# Side-chain swaps in a minibinder against Variovorax ornithine carbamoyltransferase

The binder covers a surface of Variovorax ornithine carbamoyltransferase where a helix lies beside a strand. Leucines and methionines form a nonpolar center, bordered by aspartates and arginines. The 63-residue minibinder meets this surface mainly through its second and third helices.

Target sequence: MSAVKCAVRNRRSVVTVTTAHAVRFAADDALSSAGHIASLIATADRLRRSSALPLRGTNLALLRAEGAPEGSPLKQAAEEVGARVALLNFIHDRSADAGHDAIALARMLGRMYDGIDCDDLDRSIRRQIQSHAGVPVFHGLARDSHPARVIADLWTLCERQAPADRWVVFIGNARPRRARMFAAAARAMGISIFKKAHAPVGADEAAAIADASQPGHWTLWIDGAAVDPDAVQDNHRRIMQAVLIHTLRSA

Starting binder: MAEELLRELSKRVSPSLMSMIRQLHKDVEEYKRDEEEFARILAKSFEEEGYLEVDENGEIRYL

Backbone model:
């Protein structure tokens, strides 16, 4: 049996429920295990061929900053697999009591919903929700900065390569967190990464390219052609769904 | 019952928090969720933070 509930002293005497295991599943756990990444991709691949609704009966809250775009890729992804999603517009309160109010809100959310996504809300608010909600909390599952996007990119680049010969050319600055996660996930998946200065001899280096030269806007290339952004988004949608299913359904 | 609790909390919590509470109540109404359960969750969550007390009979005393 995995996570052990423990009494954790945060801002109140006893805050029980969330262990380090439960807290980290959405952020770093996806990249910490080759088995976990492979399982997410296998689930995502099955979802392509299925009309099943594995999240039927699941209630999700998506907290977004005031003024967020009307659309929500996460809401669409979750609803496609049967979840019910409430979009909640978080209004930032700058008063001295803002932290205390967030605790009450977090507890209420955890009692009303099976999972919560905090998008890109202020870090202190996201931490308070995670500490007190008592249900899984995602930290911007649909954002490009989330590990799910990295897994989707690698899946897109490599799903047609023979397992023994998987490699990707990476172009751009490798120091940003997204690039570091990309490299870590590739290593966990057994995918070789060759930075801009090198491509295999005798092969068109264009076999699989992650072009990160524009900050915040990566382009994927396969066999000399840019991957259709809609195809990348489809894979990203399926990985998000897999993360939700693995986290919210214990089966 | 939820209406009284919402009214009393609006006197005690920040406008930001009250806005969130009203959005949650709207979610309950739109999806025909249990209004009594919503009121119990609201009362319990705010009792834990010191905004009210609920006695053995379910009566609420606002602080």
């Amino acid at each position: 049996m995995s996570a052990v509930k423990c009494a954790v002293r945060n801002r109140r005497s006893v805050v029980t429920v969330t262990t380090a295991h439960a807290v980290r599943f959405a952020a770093d756990d996806a990249l910490s295990s080759a088995g976990h990444i492979a399982s997410l991709i296998a689930t995502a691949d099955r979802l392509r061929r299925s009309s099943a609704l594995p999240l039927r009966g699941t209630n999700l809250a998506l907290l977004r900053a005031e003024g967020a775009p009307e659309g929500s890729p996460l809401k669409q992804a979750a609803e496609e697999v049967g979840a019910r999603v409430a979009l909640l517009n978080f209004i930032h309160d700058r008063s001295a009591d803002a932290g205390h109010d967030a605790i009450a809100l977090a507890r209420m959310l955890g009692r009303m919903y099976d999972g919560i996504d905090c998008d890109d809300l202020d870090r202190s608010i996201r931490r308070q929700i995670q500490s007190h909600a008592g249900v899984p909390v995602f930290h911007g599952l649909a954002r490009d900065s989330h590990p799910a996007r990295v897994i989707a990119d690698l899946w897109t680049l490599c799903e047609r390569q023979a397992p023994a010969d998987r490699w990707v050319v990476f172009i751009g600055n490798a120091r940003p967190r997204r690039a570091r996660m990309f490299a870590a996930a590739a290593r966990a998946m057994g995918i070789s990464i060759f930075k801009k200065a090198h491509a295999p001899v005798g092969a068109d280096e264009a076999a699989a390219i992650a072009d990160a030269s524009q900050p915040g806007h990566w382009t994927l290339w396969i066999d000399g052609a840019a991957v259709d952004p809609d195809a990348v988004q489809d894979n990203h949608r399926r990985i998000m769904q897999a993360v939700l299913i693995h986290t919210l359904r214990s089966a | 019952m939820a209406e009284e609790l919402l009214r009393e909390l609006s006197k005690r919590v920040s406008p930001s928090l009250m806005s969130m509470i009203r959005q949650l109540h709207k979610d309950v109404e739109e999806y025909k969720r249990d209004e009594e359960e919503f009121a119990r969750i609201l009362a319990k969550s705010f009792e834990e933070e010191g905004y009210l007390e609920v006695d053995e009979n379910g009566e609420i005393r606002y602080l």

All structures and outcomes here come from computation, and none is measured experimentally. Each step makes one swap in the parent sequence, the best design so far, and is compared with it. A swap is carried forward only if it comes out ahead.

## Step 1: E48Y

Tyrosine replaces Glu48 in binder helix 3, which lies against target Arg107 and forms salt bridges with it and Arg111. The variant comes out behind in the prediction. Tyr48 still touches Arg107 and hydrogen bonds to it, but a neutral side chain probably cannot make up for the lost charge pairing.

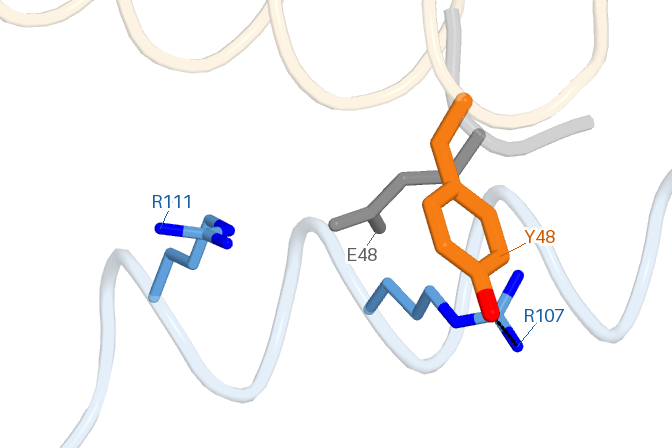
E48Y beside target Arg107 and Arg111, with the old side chain gray, the new one orange and target residues blue. Dashes in these pictures mark polar contacts in a single prediction; the discussion ignores those that don't recur across predictions.

## Step 2: F46R

Binder Phe46, in helix 3, rests on target Ala104 and Met108 and is changed to arginine. The prediction puts this swap far behind. No reliable bound arrangement emerges, plausibly because a charged group is costly to bury against nonpolar side chains.

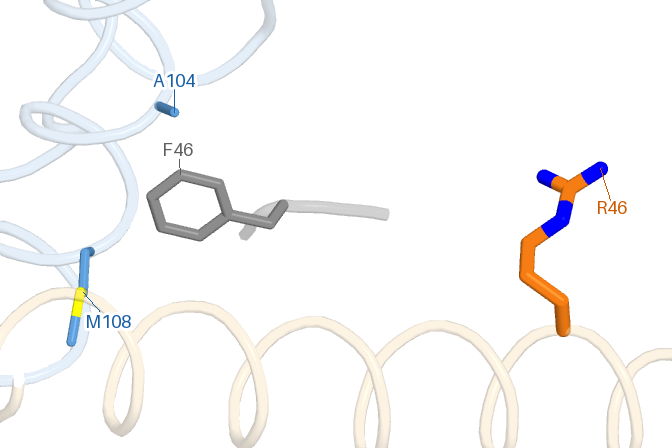
F46R laid onto the earlier design's pose, with target Ala104 and Met108.

## Step 3: Y31Q

In binder helix 2, Tyr31 leans on target Arg84 and becomes glutamine. The variant comes out ahead in the prediction, and Y31Q enters the parent sequence. Gln31 touches the same arginine, so the contacts do not explain the gain. A smaller, flexible polar side chain may suit this edge better.

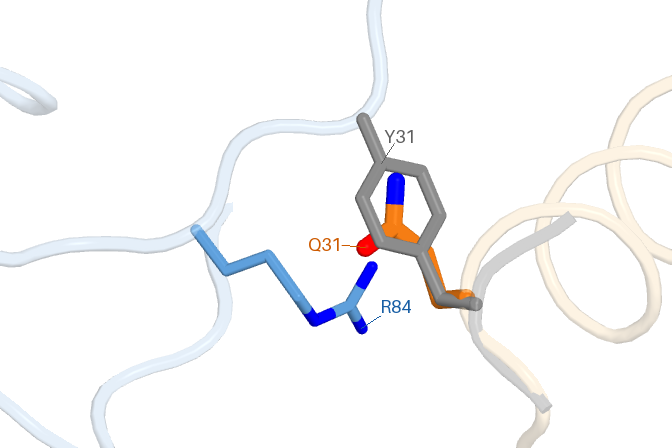
Y31Q next to target Arg84.

## Step 4: N57D

Aspartate replaces Asn57, a binder loop residue with no lasting target contact. The two sequences come out about level in the prediction, and Asn57 stays. Asp57 also lacks a regular partner on the target, which likely explains why the added charge matters little.

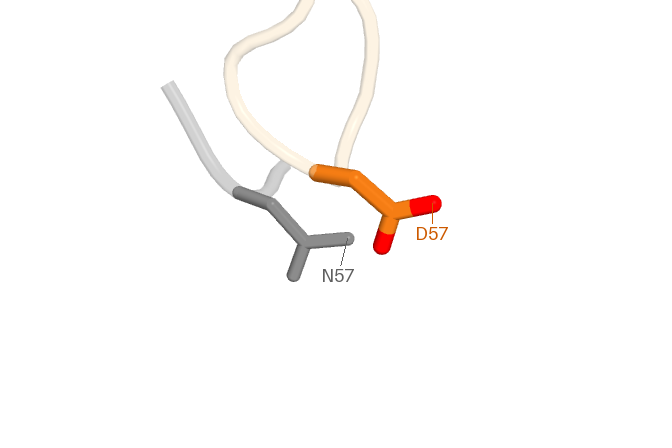
N57D, with no target residue near enough to be drawn.

## Step 5: Q31R

Binder Gln31, lying against target Arg84, is swapped for arginine. In the prediction, this falls behind the parent sequence. Arg31 hydrogen bonds to target Asn59 and the Val85 backbone, but it also brings positive charge against Arg84, and binder Asp27 loses contact with target Ala86. Repulsion may outweigh the new bonds.

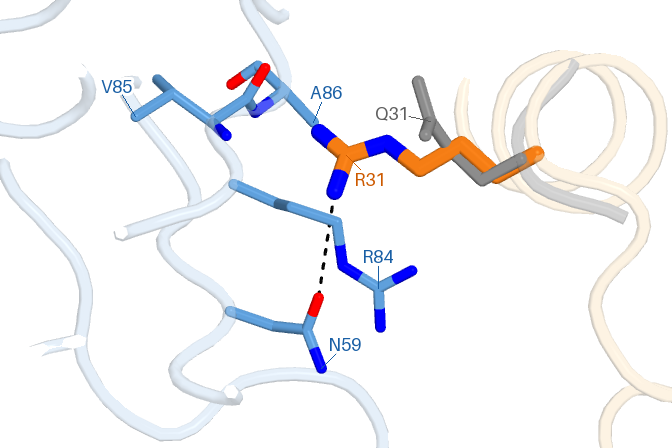
Q31R with target Asn59, Arg84, Val85 and Ala86.

## Step 6: L24D

Leu24 of binder helix 2 sits among target Leu88, Met108, Leu109, Met112 and Tyr113, and aspartate takes its place. The variant comes out far behind in the prediction and cannot be placed on the target with confidence. The likely cause is a short, charged side chain that neither fills this hydrophobic site nor tolerates burial there.

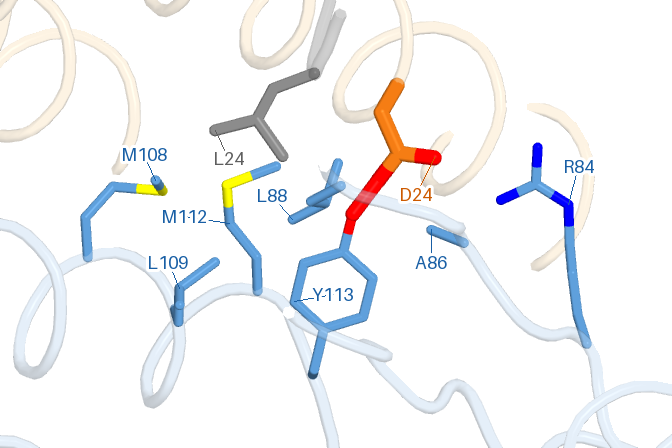
L24D amid target residues including Leu88, Met108, Leu109, Met112 and Tyr113.

## Step 7: R33M

Methionine replaces binder Arg33, a loop residue that hydrogen bonds to the backbone of target Met112. The predicted outcome is essentially unchanged, so Arg33 remains. Met33 only grazes Met112, and contacts shift elsewhere, including a new hydrogen bond from binder Ser16 to the target Ile91 backbone. Either the arginine's bond contributes little or these shifts offset its loss.

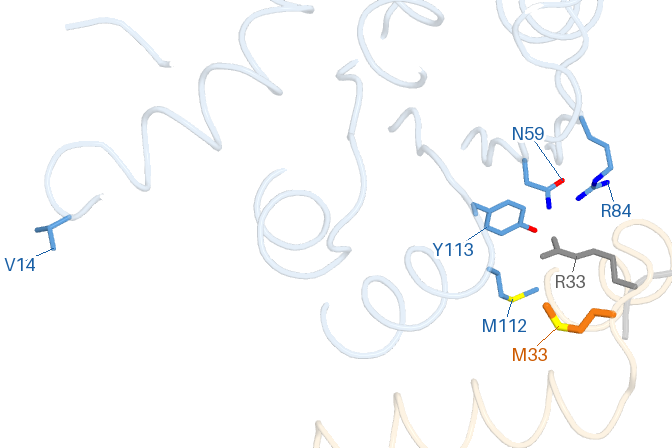
R33M with nearby target residues, including Met112 and Tyr113.

## Step 8: L42T

Binder Leu42, which contacts target Met108 from helix 3, becomes threonine. This swap lands far behind in the prediction, leaving the binder's placement uncertain. Threonine is shorter, more polar and branched at its beta carbon, so it may both underfill the space and weaken the helix.

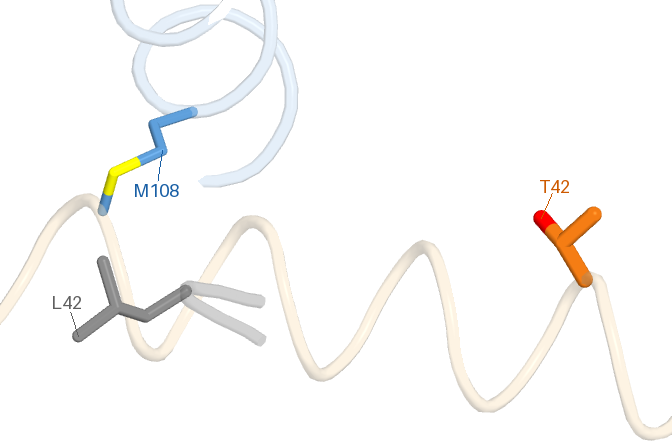
L42T overlaid on the earlier design's pose, with target Met108.

## Step 9: E48A

Alanine replaces binder Glu48, the salt-bridge partner of target Arg107 and Arg111. The variant comes out behind in the prediction. Ala48 still touches Arg107 but cannot pair with its charge. Since a large and a small neutral residue both fall behind, the negative charge appears to be what counts.

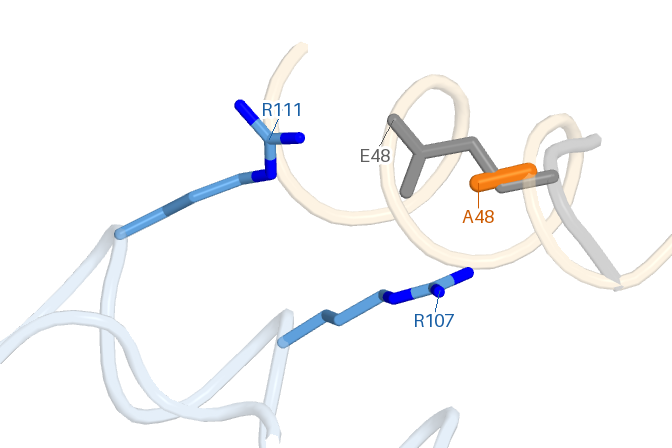
E48A beside target Arg107 and Arg111.

## Step 10: F38M

Phe38 in binder helix 3 lies across target Met108 and Met112 and is swapped for methionine. The prediction places the variant behind the parent sequence. Met38 reaches only Met112, and among other shifts binder Phe46 loses target Ala104. A flexible chain probably fills this space less well than the flat ring.

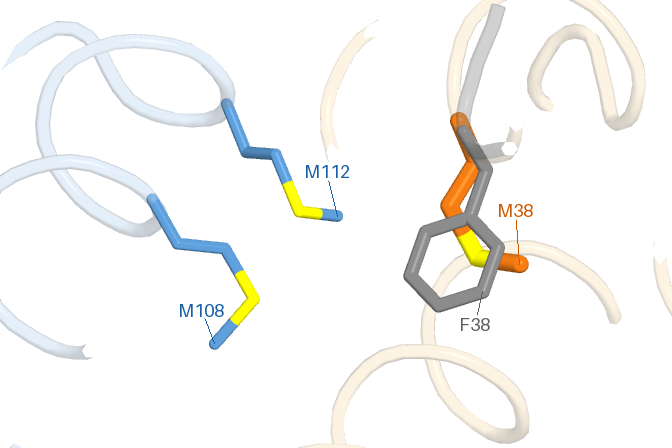
F38M with target Met108 and Met112.

## Step 11: F38Y

Tyrosine adds a hydroxyl to binder Phe38, the ring covering target Met108 and Met112. This variant comes out far behind in the prediction. Tyr38 keeps Met112 but loses Met108, and binder Tyr51 no longer hydrogen bonds to target Asp101. The hydroxyl may be hard to accommodate in a snug nonpolar site, disturbing the fit farther along.

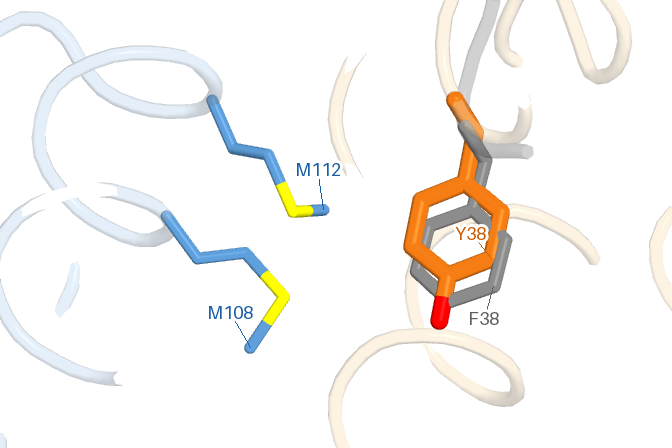
F38Y with target Met108 and Met112.

## Step 12: F46L

Leucine replaces binder Phe46, which touches target Ala104 and Met108. The swap comes out ahead in the prediction and joins Y31Q in the parent sequence. Leu46 retains only Met108, but binder Ile21 now reaches that methionine too, and binder Ser16 trades its packing against target Ile91 for a hydrogen bond to that residue's backbone. A smaller side chain that remains nonpolar, unlike arginine, may let the helices settle more comfortably.

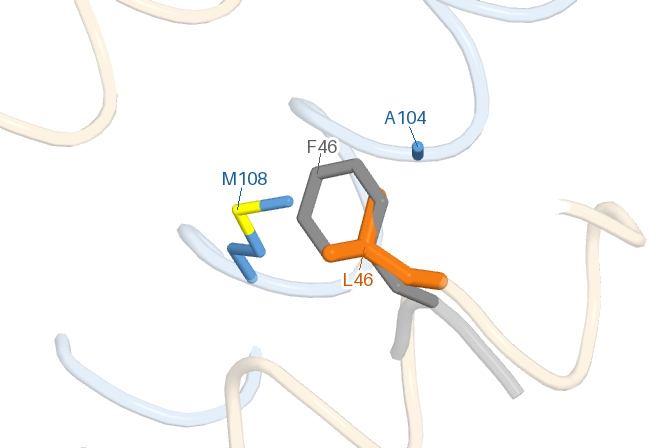
F46L beside target Ala104 and Met108.

## Step 13: L42V

Binder Leu42, against target Met108, is shortened to valine. In the prediction the variant trails far behind, with no dependable model of the complex. Valine is nonpolar yet fares like threonine, which suggests that the position needs leucine's reach, its compatibility with a helix, or both.

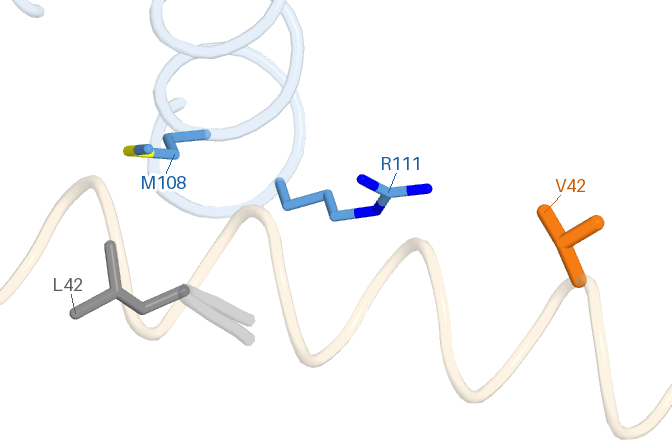
L42V laid onto the earlier design's pose, with target Met108 and Arg111.

## Step 14: L17I

Leu17 in binder helix 2 rests against target Asp101 and becomes isoleucine. The variant comes out behind in the prediction. Ile17 keeps Asp101 and adds target Leu105, but binder Ser14 and Ser16 lose their contacts with target Asp93, and binder Ser45 parts from target Arg107. Branching nearer the backbone may nudge the binder out of position.

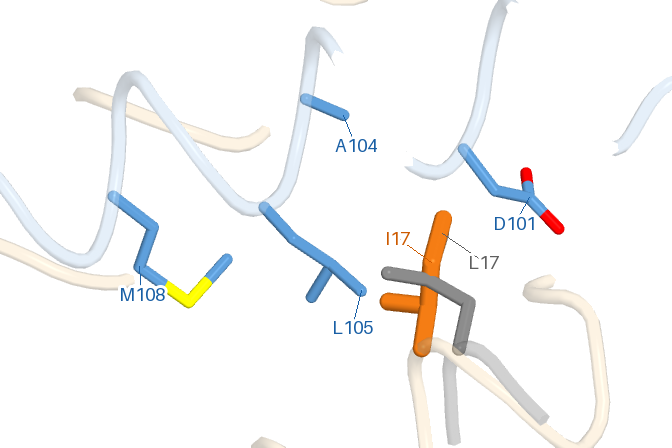
L17I with target Asp101, Ala104, Leu105 and Met108.

## Step 15: E49K

Lysine replaces Glu49 of binder helix 3, which hydrogen bonds to target His100, touches Ile103 and Ala104, and forms a salt bridge with Arg107. The charge reversal falls behind in the prediction. Lys49 keeps only the nonpolar contacts, while binder Ser45 and Glu48 stop packing against Arg107 and binder Leu46 leaves target Met108. As at position 48, an acid seems the better partner for this arginine.

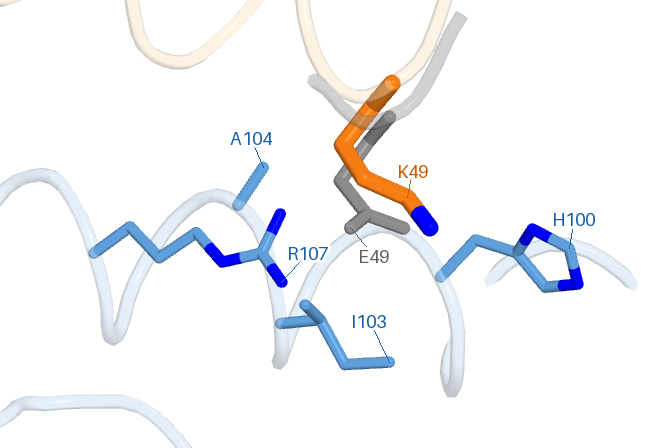
E49K with target His100, Ile103, Ala104 and Arg107.

## Step 16: L17N

Binder Leu17, in contact with target Asp101, is swapped for asparagine. The prediction leaves this variant far behind. Asn17 gains a hydrogen bond to Asp101, yet binder helix 3 loses some packing against target Arg107 and Met108. Together with L17I, this suggests that leucine's shape and nonpolar character matter more than an added local contact.

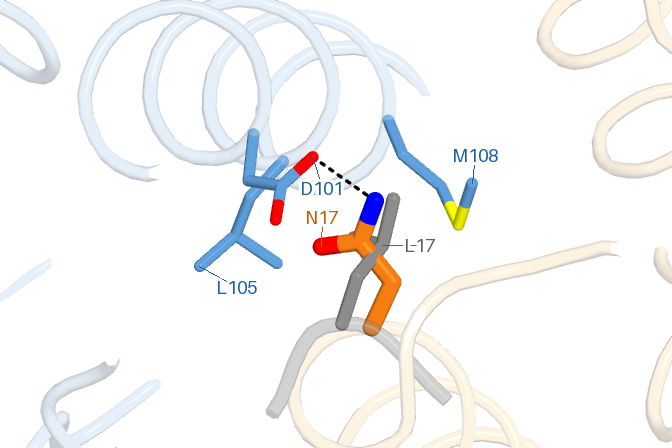
L17N with target Asp101, Leu105 and Met108.

## Y31Q/F46L and what the target favors

The best design overall carries Y31Q/F46L. It comes out far ahead of the starting binder in the prediction, and its interface is modelled with confidence. In this model, binder Gln31 also hydrogen bonds to target Arg84.

Final binder: MAEELLRELSKRVSPSLMSMIRQLHKDVEEQKRDEEEFARILAKSLEEEGYLEVDENGEIRYL

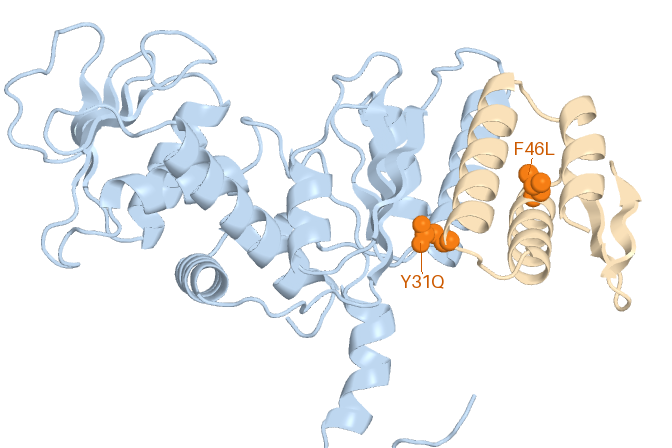
The final complex, with the target pale blue, the binder pale orange and the Y31Q/F46L side chains as orange spheres.

The predictions favor a closely fitted nonpolar core over target Met108 and Met112, built from binder Leu24, Phe38, Leu42 and Leu46, with leucine also at position 17. Size preferences are local: phenylalanine does best of the residues tried at 38, whereas leucine does better than phenylalanine at 46. Binder Met20 extends the core toward target Leu88, Phe90 and Leu105, although no swap tests it.

Around the core, the predictions favor glutamates at binder positions 48 and 49, facing the target's Arg107 and Arg111 patch, and a neutral glutamine at 31 beside target Arg84. Binder loop positions 33 and 57 tolerate the swaps tried. The changes to avoid in the binder are charge at 24 or 46, a hydroxyl on the ring at 38, beta-branched or polar residues at 17 and 42, loss of the acid at 48, and positive charge at 31 or 49.